Client: This site on an anti-sigma factor antagonist from Pseudonocardiaceae mixes exposed hydrophobic side chains with charged ones. How can a nanobody cover the greasy parts without burying charges unpaired?

The target: MTAADVVVHAQGSTIEIRLSGEIDLSNSDAVREKIFASISNHLVAVTLDLSEVSYIDSAGLRVLFALTERLRLLQTKCTMIAPPGSPTRRVLEMTGMNSVAELKP

The starting nanobody: EVQLVESGGGLVQPGGSLTLSCAASGFTVSDYIIAWYRQAPGKKRELVAFIDDDGFTRYMDSVKGRFTISRDNAKNSVYLQMNSLRAEDTAVYYCAALDLDRDPFSWGQGTLVTVSS

Folding the sequences together gives this model.
Amino acid sequence: MTAADVVVHAQGSTIEIRLSGEIDLSNSDAVREKIFASISNHLVAVTLDLSEVSYIDSAGLRVLFALTERLRLLQTKCTMIAPPGSPTRRVLEMTGMNSVAELKP
Amino acid sequence: EVQLVESGGGLVQPGGSLTLSCAASGFTVSDYIIAWYRQAPGKKRELVAFIDDDGFTRYMDSVKGRFTISRDNAKNSVYLQMNSLRAEDTAVYYCAALDLDRDPFSWGQGTLVTVSS
Repeated sequence: MTAADVVVHAQGSTIEIRLSGEIDLSNSDAVREKIFASISNHLVAVTLDLSEVSYIDSAGLRVLFALTERLRLLQTKCTMIAPPGSPTRRVLEMTGMNSVAELKP
Repeated sequence: EVQLVESGGGLVQPGGSLTLSCAASGFTVSDYIIAWYRQAPGKKRELVAFIDDDGFTRYMDSVKGRFTISRDNAKNSVYLQMNSLRAEDTAVYYCAALDLDRDPFSWGQGTLVTVSS
């Protein structure tokens, strides 16, 4: 199974979730479960830090889009950190993630 | 050798329908994310919809409910069915094959859709 880490840091009504490693079909369900377990209906903002993600495929993208839909329904702000020029940043922009989340460097 | 060719554009009245085709050669469409983009005069190119290698589809809010993307693996083609067309849908439509490791590796030349009475 492809290796990925999910680290959650909560601070009041906001959380930061850091993903690292590779996210693909073999682990995307486990990654989704860890992320969604940290989401409560009292959060005002979630920041997803993708700066250490080295690979993401279509299965991983579906997890990210599912997160944005969950947060939209909860009226929770979604911010994603992805370095400019990185493969992850390009994939997010090409697939329209910037229309449903705020992309930051 | 790797090509995407768009077709099916034309002049249509508001409320009308049109089907765009994206035919691929040199690669298998079901191995990639295939996306439709459009560029209206004076605007930057924008994503319309995509279909991934598992058949999952996503639409931008401006076209959701009116446009449908589909894939025919036997014809190595992707289609964009456009219904309830509006003047703001007027644009040159491009298809692209996305490689998740890099920029789009293939673009078509585009097909013009004009929605006008």

Consultant: Initially, CDR2 lies against target Ser58, Arg62 and Phe65, while CDR3 and the framework surround target Met94. Numbering is sequential along each chain, and mutations are always in the binder. All structures and binding effects here are computed predictions, not laboratory measurements.

Client: What does the first trial, leucine 98 to tyrosine in CDR3, do?

Consultant: It is expected to reduce affinity greatly. Leu98 rests against target Met94, whereas the variant cannot be placed reliably. The larger ring may not fit.

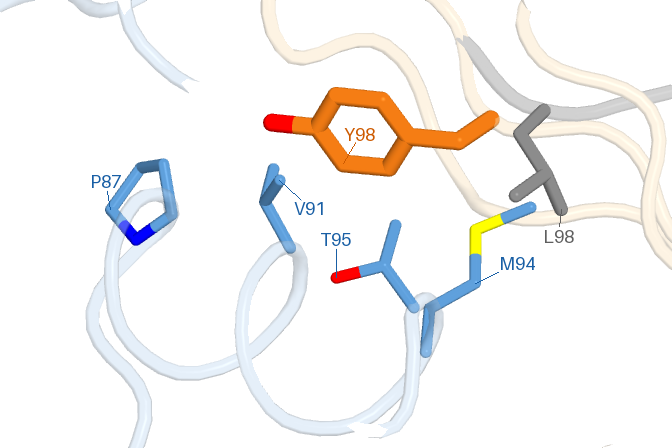
Leucine 98 to tyrosine near target Met94 and Thr95, with the old side chain gray, the new orange and target residues blue. In every panel, a dashed line is a polar contact in that particular model; some don't hold up in repeat predictions, and the text doesn't count them.

Client: And aspartate 54 to tryptophan with arginine 58 to isoleucine, in CDR2?

Consultant: The modelled interaction gets much weaker. Originally, Asp54 forms a salt bridge with target Arg62, and Arg58 lies against target Phe65. The variant's placement is uncertain, and neither mutation can be blamed alone.

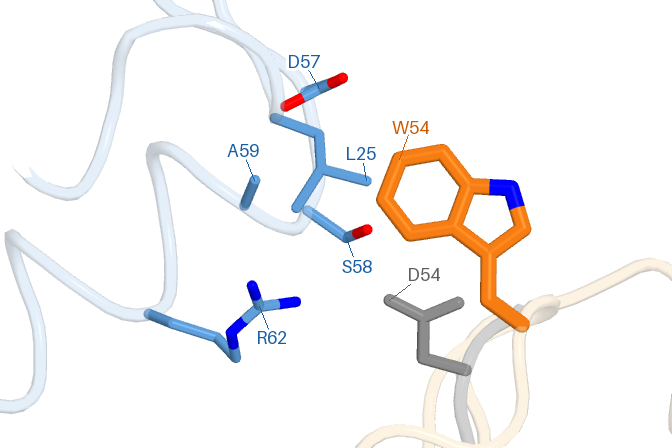
Aspartate 54 to tryptophan near target Ser58 and Arg62.

Client: What about phenylalanine 50 to asparagine, in CDR2?

Consultant: That scores far below the start. Phe50 covers target Phe65 and Thr95, and no dependable pose emerges with asparagine. A small amide probably cannot replace that hydrophobic surface.

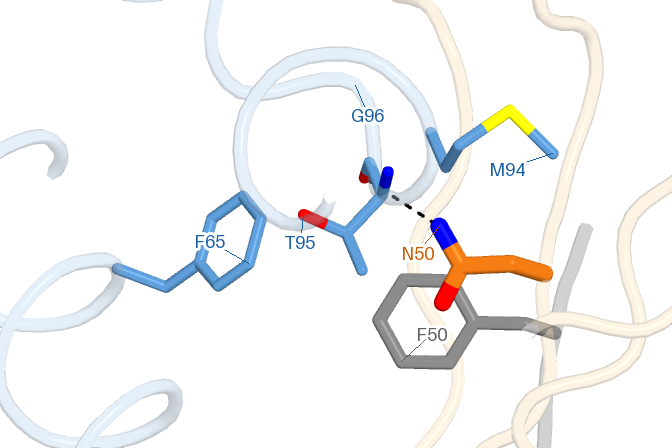
Phenylalanine 50 to asparagine beside target Phe65 and Thr95.

Client: Suppose we combine phenylalanine 56 to tryptophan in CDR2 with aspartate 101 to arginine and aspartate 103 to asparagine in CDR3?

Consultant: This is expected to enhance affinity, and becomes the working design. Trp56 keeps the contact with target Arg62, and its broader ring also reaches Phe65. Arg101 stays against target Tyr55, its reversed charge adding a salt bridge to Glu22. Asn103 gives up aspartate's bridge to target Arg90 and has no stable partner. Credit belongs to the combination.

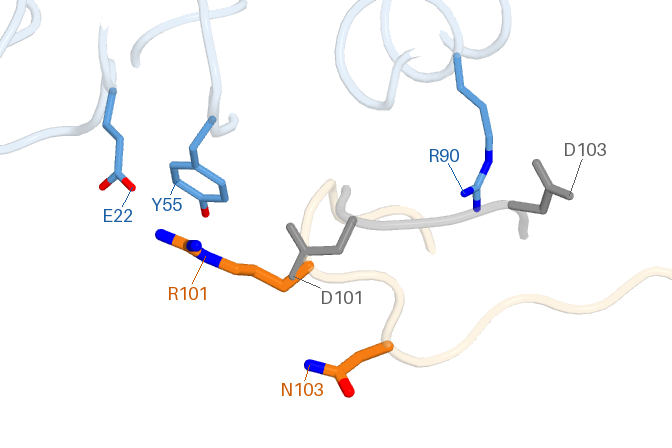
Aspartate 101 to arginine and aspartate 103 to asparagine, with target Glu22, Tyr55 and Arg90.

Client: How about isoleucine 33 to tyrosine in CDR1, phenylalanine 50 to asparagine, and leucine 100 to isoleucine in CDR3?

Consultant: The predicted effect is strongly negative. Beforehand, Ile33 touches target Ser58, Phe50 meets target Phe65 and Thr95, and Leu100 meets target Tyr55, Ile56 and Val91. Afterward, no pose is trustworthy. Asn50, already harmful alone, could be enough to explain this.

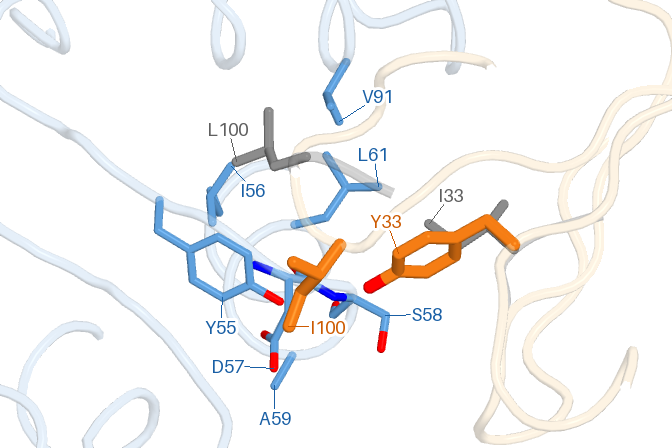
Leucine 100 to isoleucine and isoleucine 33 to tyrosine, overlaid on the earlier pose near target Tyr55, Ser58 and Val91.

Client: And arginine 58 to leucine with phenylalanine 105 to leucine in CDR3?

Consultant: That variant is predicted to bind much more weakly. Leu58 still meets target Phe65, but Leu105 loses phenylalanine's hold on target Met94, and the nanobody shifts. Either mutation could be responsible.

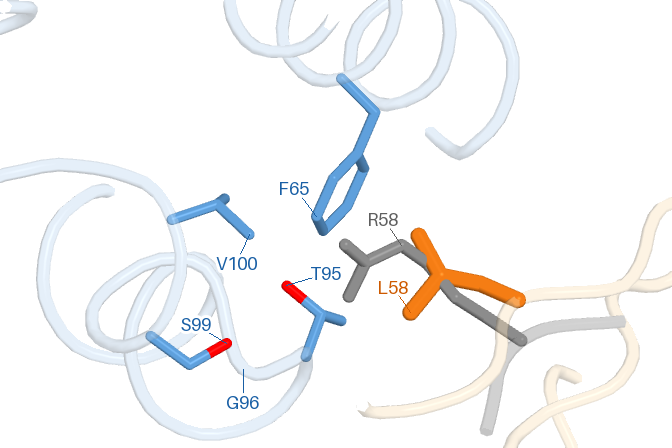
Arginine 58 to leucine beside target Phe65.

Client: What follows from isoleucine 33 to leucine with aspartate 53 to proline in CDR2?

Consultant: The modelled interaction gets stronger, so both are kept. Leu33 only grazes target Ser58, Leu61 and Thr95, and Pro53 loses aspartate's hydrogen bond to that serine. However, binder Asp52 now hydrogen-bonds to it and Trp56 reaches target Leu61, although Asp54 stops leaning on target Arg62. The benefit may come from neighbors settling differently.

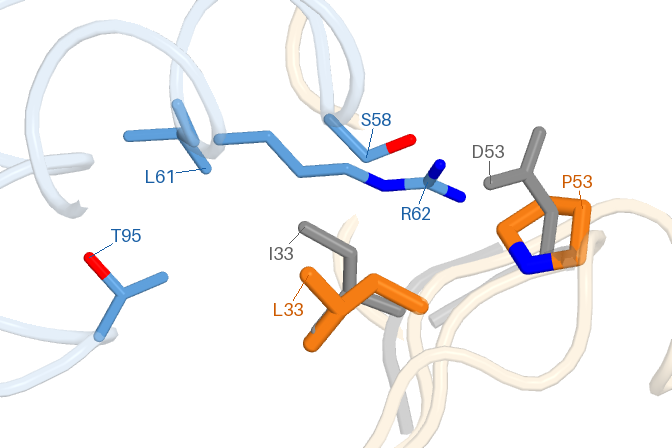
Isoleucine 33 to leucine and aspartate 53 to proline near target Ser58 and Leu61.

Client: And proline 104 to arginine, in CDR3?

Consultant: The predicted effect is positive, and Arg104 joins the working design. Neither residue contacts the target consistently. Binder Asn103 gains a hydrogen bond to the backbone of target Pro87, while Asp52 loses its salt bridge to target Arg62. Removing proline's constraint may let the loop sit better.

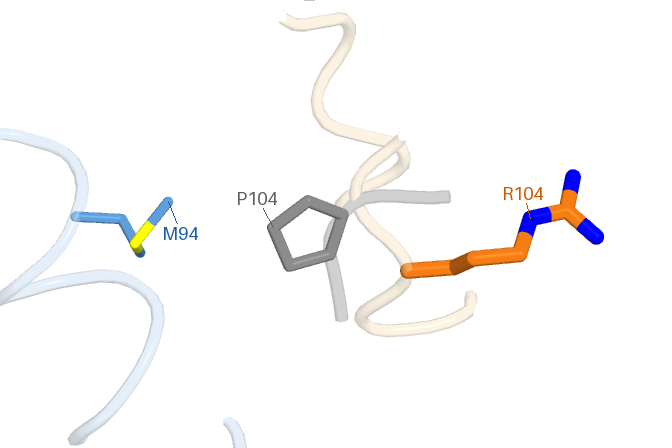
Proline 104 to arginine, with target Met94.

Client: What does leucine 100 to tryptophan do?

Consultant: It scores far below the working design. Leucine touches target Asp57 and Val91; tryptophan adds target Tyr55, Ile56, Ser58 and Leu61. Yet binder Asn103 loses its hydrogen bonds to target Pro87 and Arg90, suggesting that the bulk displaces the loop.

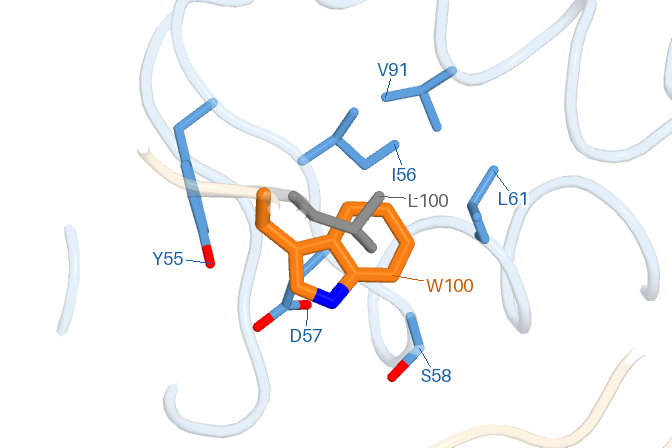
Leucine 100 to tryptophan among target Tyr55, Asp57, Leu61 and Val91.

Client: How about tryptophan 56 to phenylalanine, arginine 101 to lysine and arginine 104 to serine?

Consultant: Together they are expected to reduce affinity. Phe56 keeps target Arg62 but loses Leu61 and Phe65. Lys101 keeps target Tyr55 but misses Glu22, perhaps for lack of reach. Position 104 still has no lasting contact.

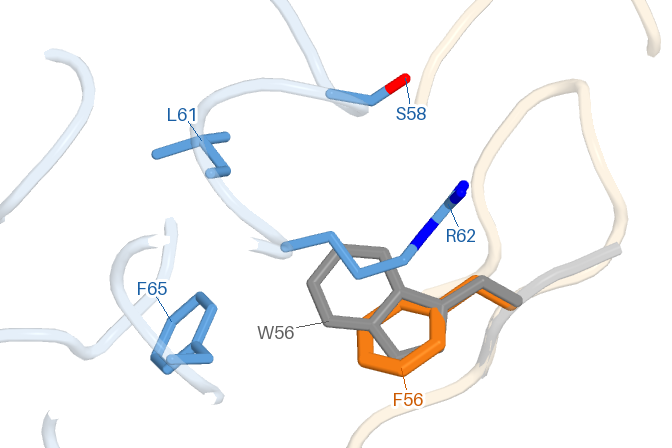
Tryptophan 56 to phenylalanine beside target Leu61, Arg62 and Phe65.

Client: And leucine 33 to isoleucine, aspartate 54 to glutamate and leucine 98 to isoleucine?

Consultant: This trial scores below the working design. Ile33 sits more firmly on target Ser58 and Glu54 newly reaches target Arg62, but Ile98 loses leucine's light touch on target Met94 and Thr95. Binder Trp56 also leaves target Leu61, and Asn103 loses its bond to target Pro87.

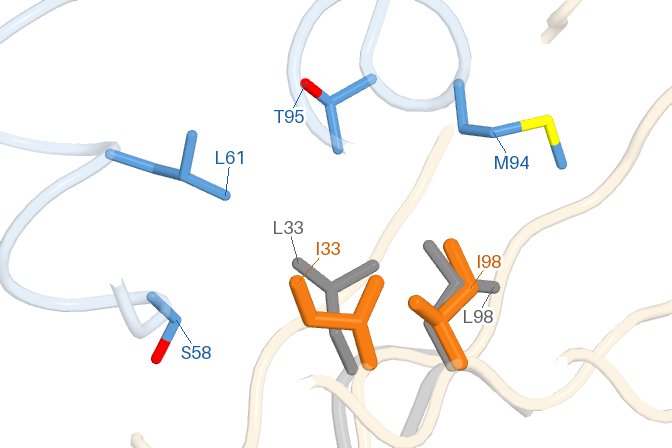
Leucine 33 to isoleucine and leucine 98 to isoleucine near target Ser58 and Met94.

Client: What about just leucine 33 to isoleucine and leucine 98 to isoleucine?

Consultant: The predicted effect is negative even without Glu54. Ile33 meets target Ser58, Ile98 merely brushes target Thr95, and the same Trp56 and Asn103 contacts disappear. Branching nearer the backbone may disturb one or both loops.

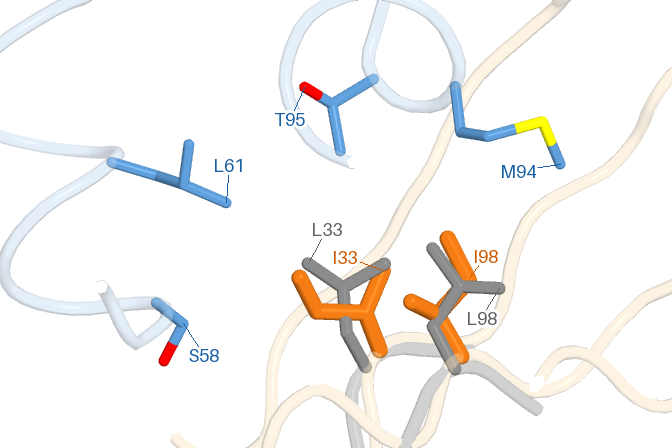
Leucine 33 to isoleucine and leucine 98 to isoleucine, with target Ser58, Leu61 and Thr95.

Client: Suppose leucine 33 to isoleucine accompanies tryptophan 56 to phenylalanine and arginine 101 to lysine?

Consultant: The modelled interaction gets weaker. Ile33 again meets target Ser58, but Phe56 loses target Leu61 and Phe65, and Lys101 loses target Glu22. Binder Asp52 and Asn103 also lose hydrogen bonds. New salt bridges from Asp52 and Asp54 to target Arg62 apparently do not compensate.

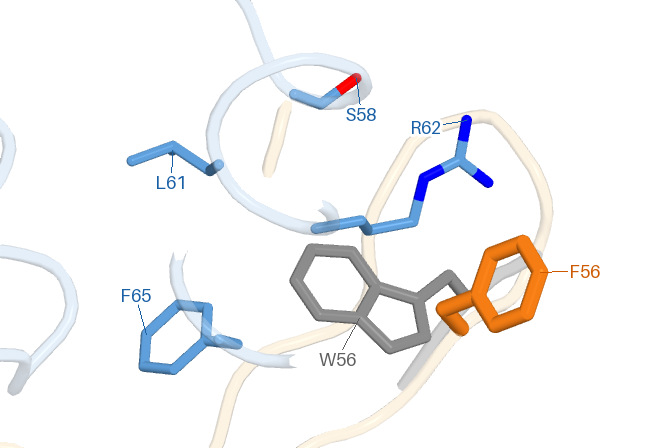
Tryptophan 56 to phenylalanine near target Leu61, Arg62 and Phe65.

Client: And leucine 98 to valine with phenylalanine 105 to serine?

Consultant: That variant is predicted to bind more weakly. Val98 contacts target Met94 more firmly than leucine, but Ser105 only skims it and loses target Arg90. Framework residues Tyr37 and Trp107 stop packing against the methionine too, suggesting that its hydrophobic enclosure loosens.

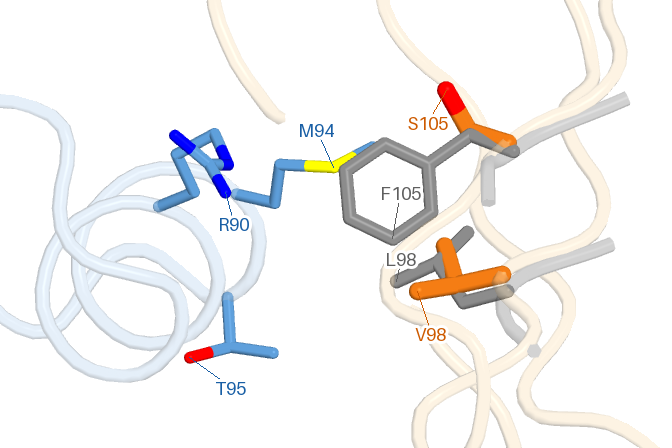
Phenylalanine 105 to serine and leucine 98 to valine around target Arg90, Met94 and Thr95.

Client: What about arginine 101 to lysine with phenylalanine 105 to leucine?

Consultant: The pair is expected to reduce affinity. Lys101 loses the bridge to target Glu22, while Leu105 keeps target Met94 but loses Arg90. Binder Tyr37 and Trp107 again lose their packing against the methionine.

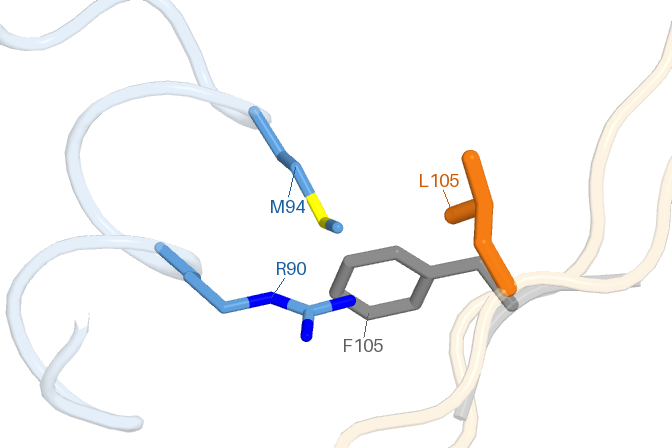
Phenylalanine 105 to leucine beside target Arg90 and Met94.

Client: And phenylalanine 105 to isoleucine alone?

Consultant: Predicted affinity is essentially unchanged, and the working design keeps Phe105. Isoleucine contacts target Arg90 and Met94 just as phenylalanine does, so an aromatic ring seems unnecessary here.

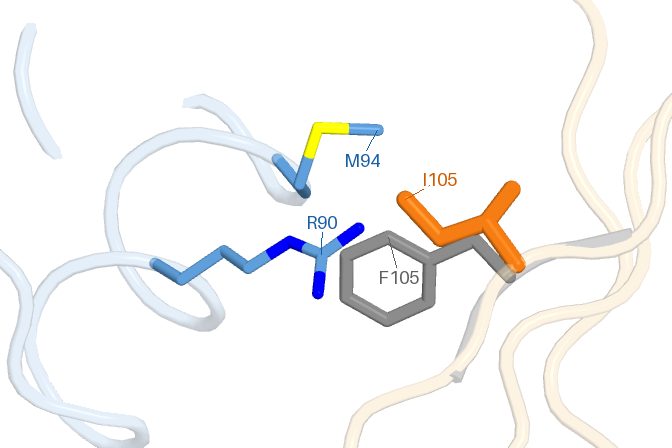
Phenylalanine 105 to isoleucine beside target Arg90 and Met94.

Client: What does aspartate 52 to glutamate do in CDR2?

Consultant: The modelled interaction gets much weaker. Glu52 gains a salt bridge to target Arg62 but loses the hydrogen bond to Ser58. Binder Trp56 leaves target Leu61, and Asn103 loses a hydrogen bond to target Arg90. With charge unchanged, the extra length is the likely problem.

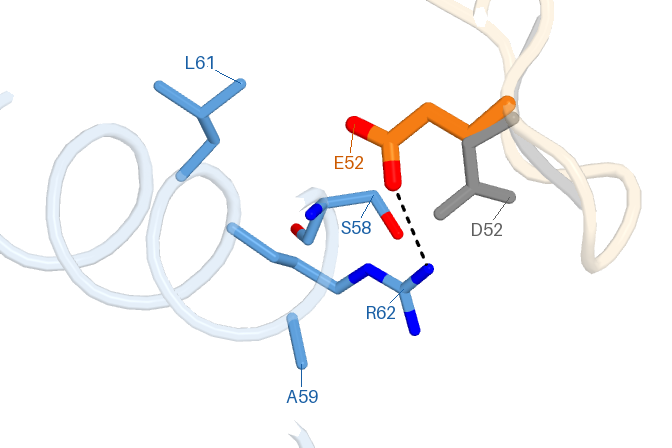
Aspartate 52 to glutamate near target Ser58 and Arg62.

Client: How about tryptophan 56 to tyrosine with leucine 100 to phenylalanine?

Consultant: It scores below the working design. Phe100 adds contacts with target Tyr55, Ser58 and Leu61, but Tyr56 retains only target Arg62, and Asp52 loses its bond to target Ser58. Less coverage at 56 or crowding at 100 could explain it.

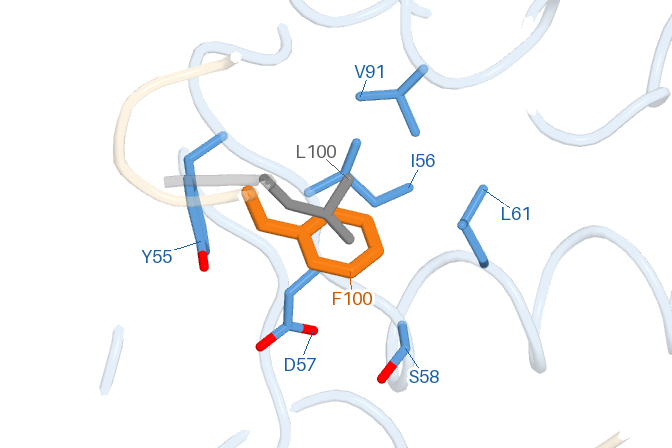
Leucine 100 to phenylalanine among target Tyr55, Asp57, Leu61 and Val91.

Client: And leucine 98 to tyrosine with asparagine 103 to tyrosine?

Consultant: The predicted effect is strongly negative. Tyr98 presses on target Met94, which leucine only grazes. Tyr103 stays against target Pro87 but loses asparagine's hydrogen bonds to it and to Arg90. That loss may matter, though Tyr98 alone already harms the starting design.

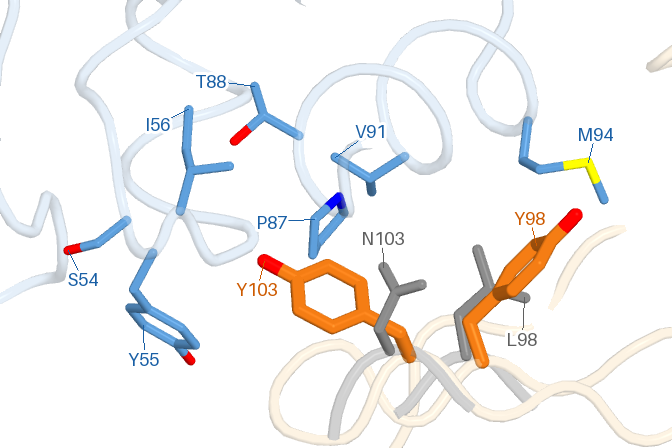
Asparagine 103 to tyrosine and leucine 98 to tyrosine near target Pro87 and Met94.

Client: Which design comes out best?

Consultant: The one carrying Leu33, Pro53, Trp56, Arg101, Asn103 and Arg104. It is predicted to bind far more tightly than the start, with a confidently modelled interface.

Its sequence: EVQLVESGGGLVQPGGSLTLSCAASGFTVSDYLIAWYRQAPGKKRELVAFIDPDGWTRYMDSVKGRFTISRDNAKNSVYLQMNSLRAEDTAVYYCAALDLRRNRFSWGQGTLVTVSS

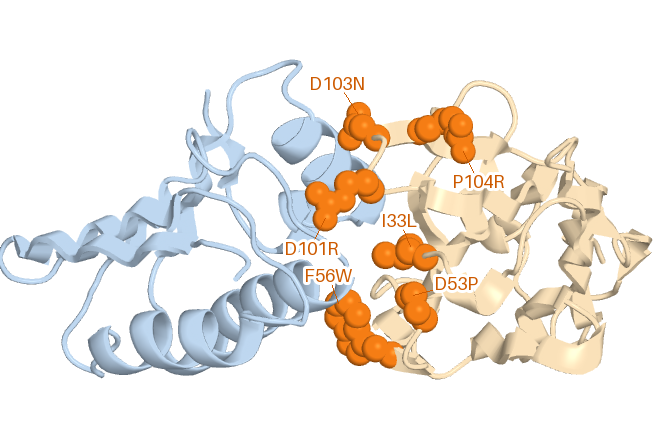
The whole final complex, with the target pale blue, the binder pale orange and side chains differing from the start as orange spheres.

Client: So what does this target want from a binder?

Consultant: The predictions favor hydrophobic cover for target Met94 and Thr95, supplied by binder Tyr37, Leu47, Phe50, Trp107 and phenylalanine or isoleucine at 105. They also favor a broad tryptophan at 56 across target Leu61, Arg62 and Phe65, with binder Arg58 alongside.

Around that, they favor precisely placed polar groups: a short Asp52 for target Ser58, Arg101 for target Glu22 and Tyr55, and Asn103 for target Pro87 and Arg90, seemingly helped by arginine replacing proline at 104. The preferences at 56, 58, 101 and 103 rest only on combined mutations.

They argue against large rings replacing the leucines at 98 and 100, small polar residues at 50 and probably 105, and glutamate at 52. Extra contacts are a poor guide by themselves: salt bridges to target Arg62 appear repeatedly in variants predicted to bind more weakly.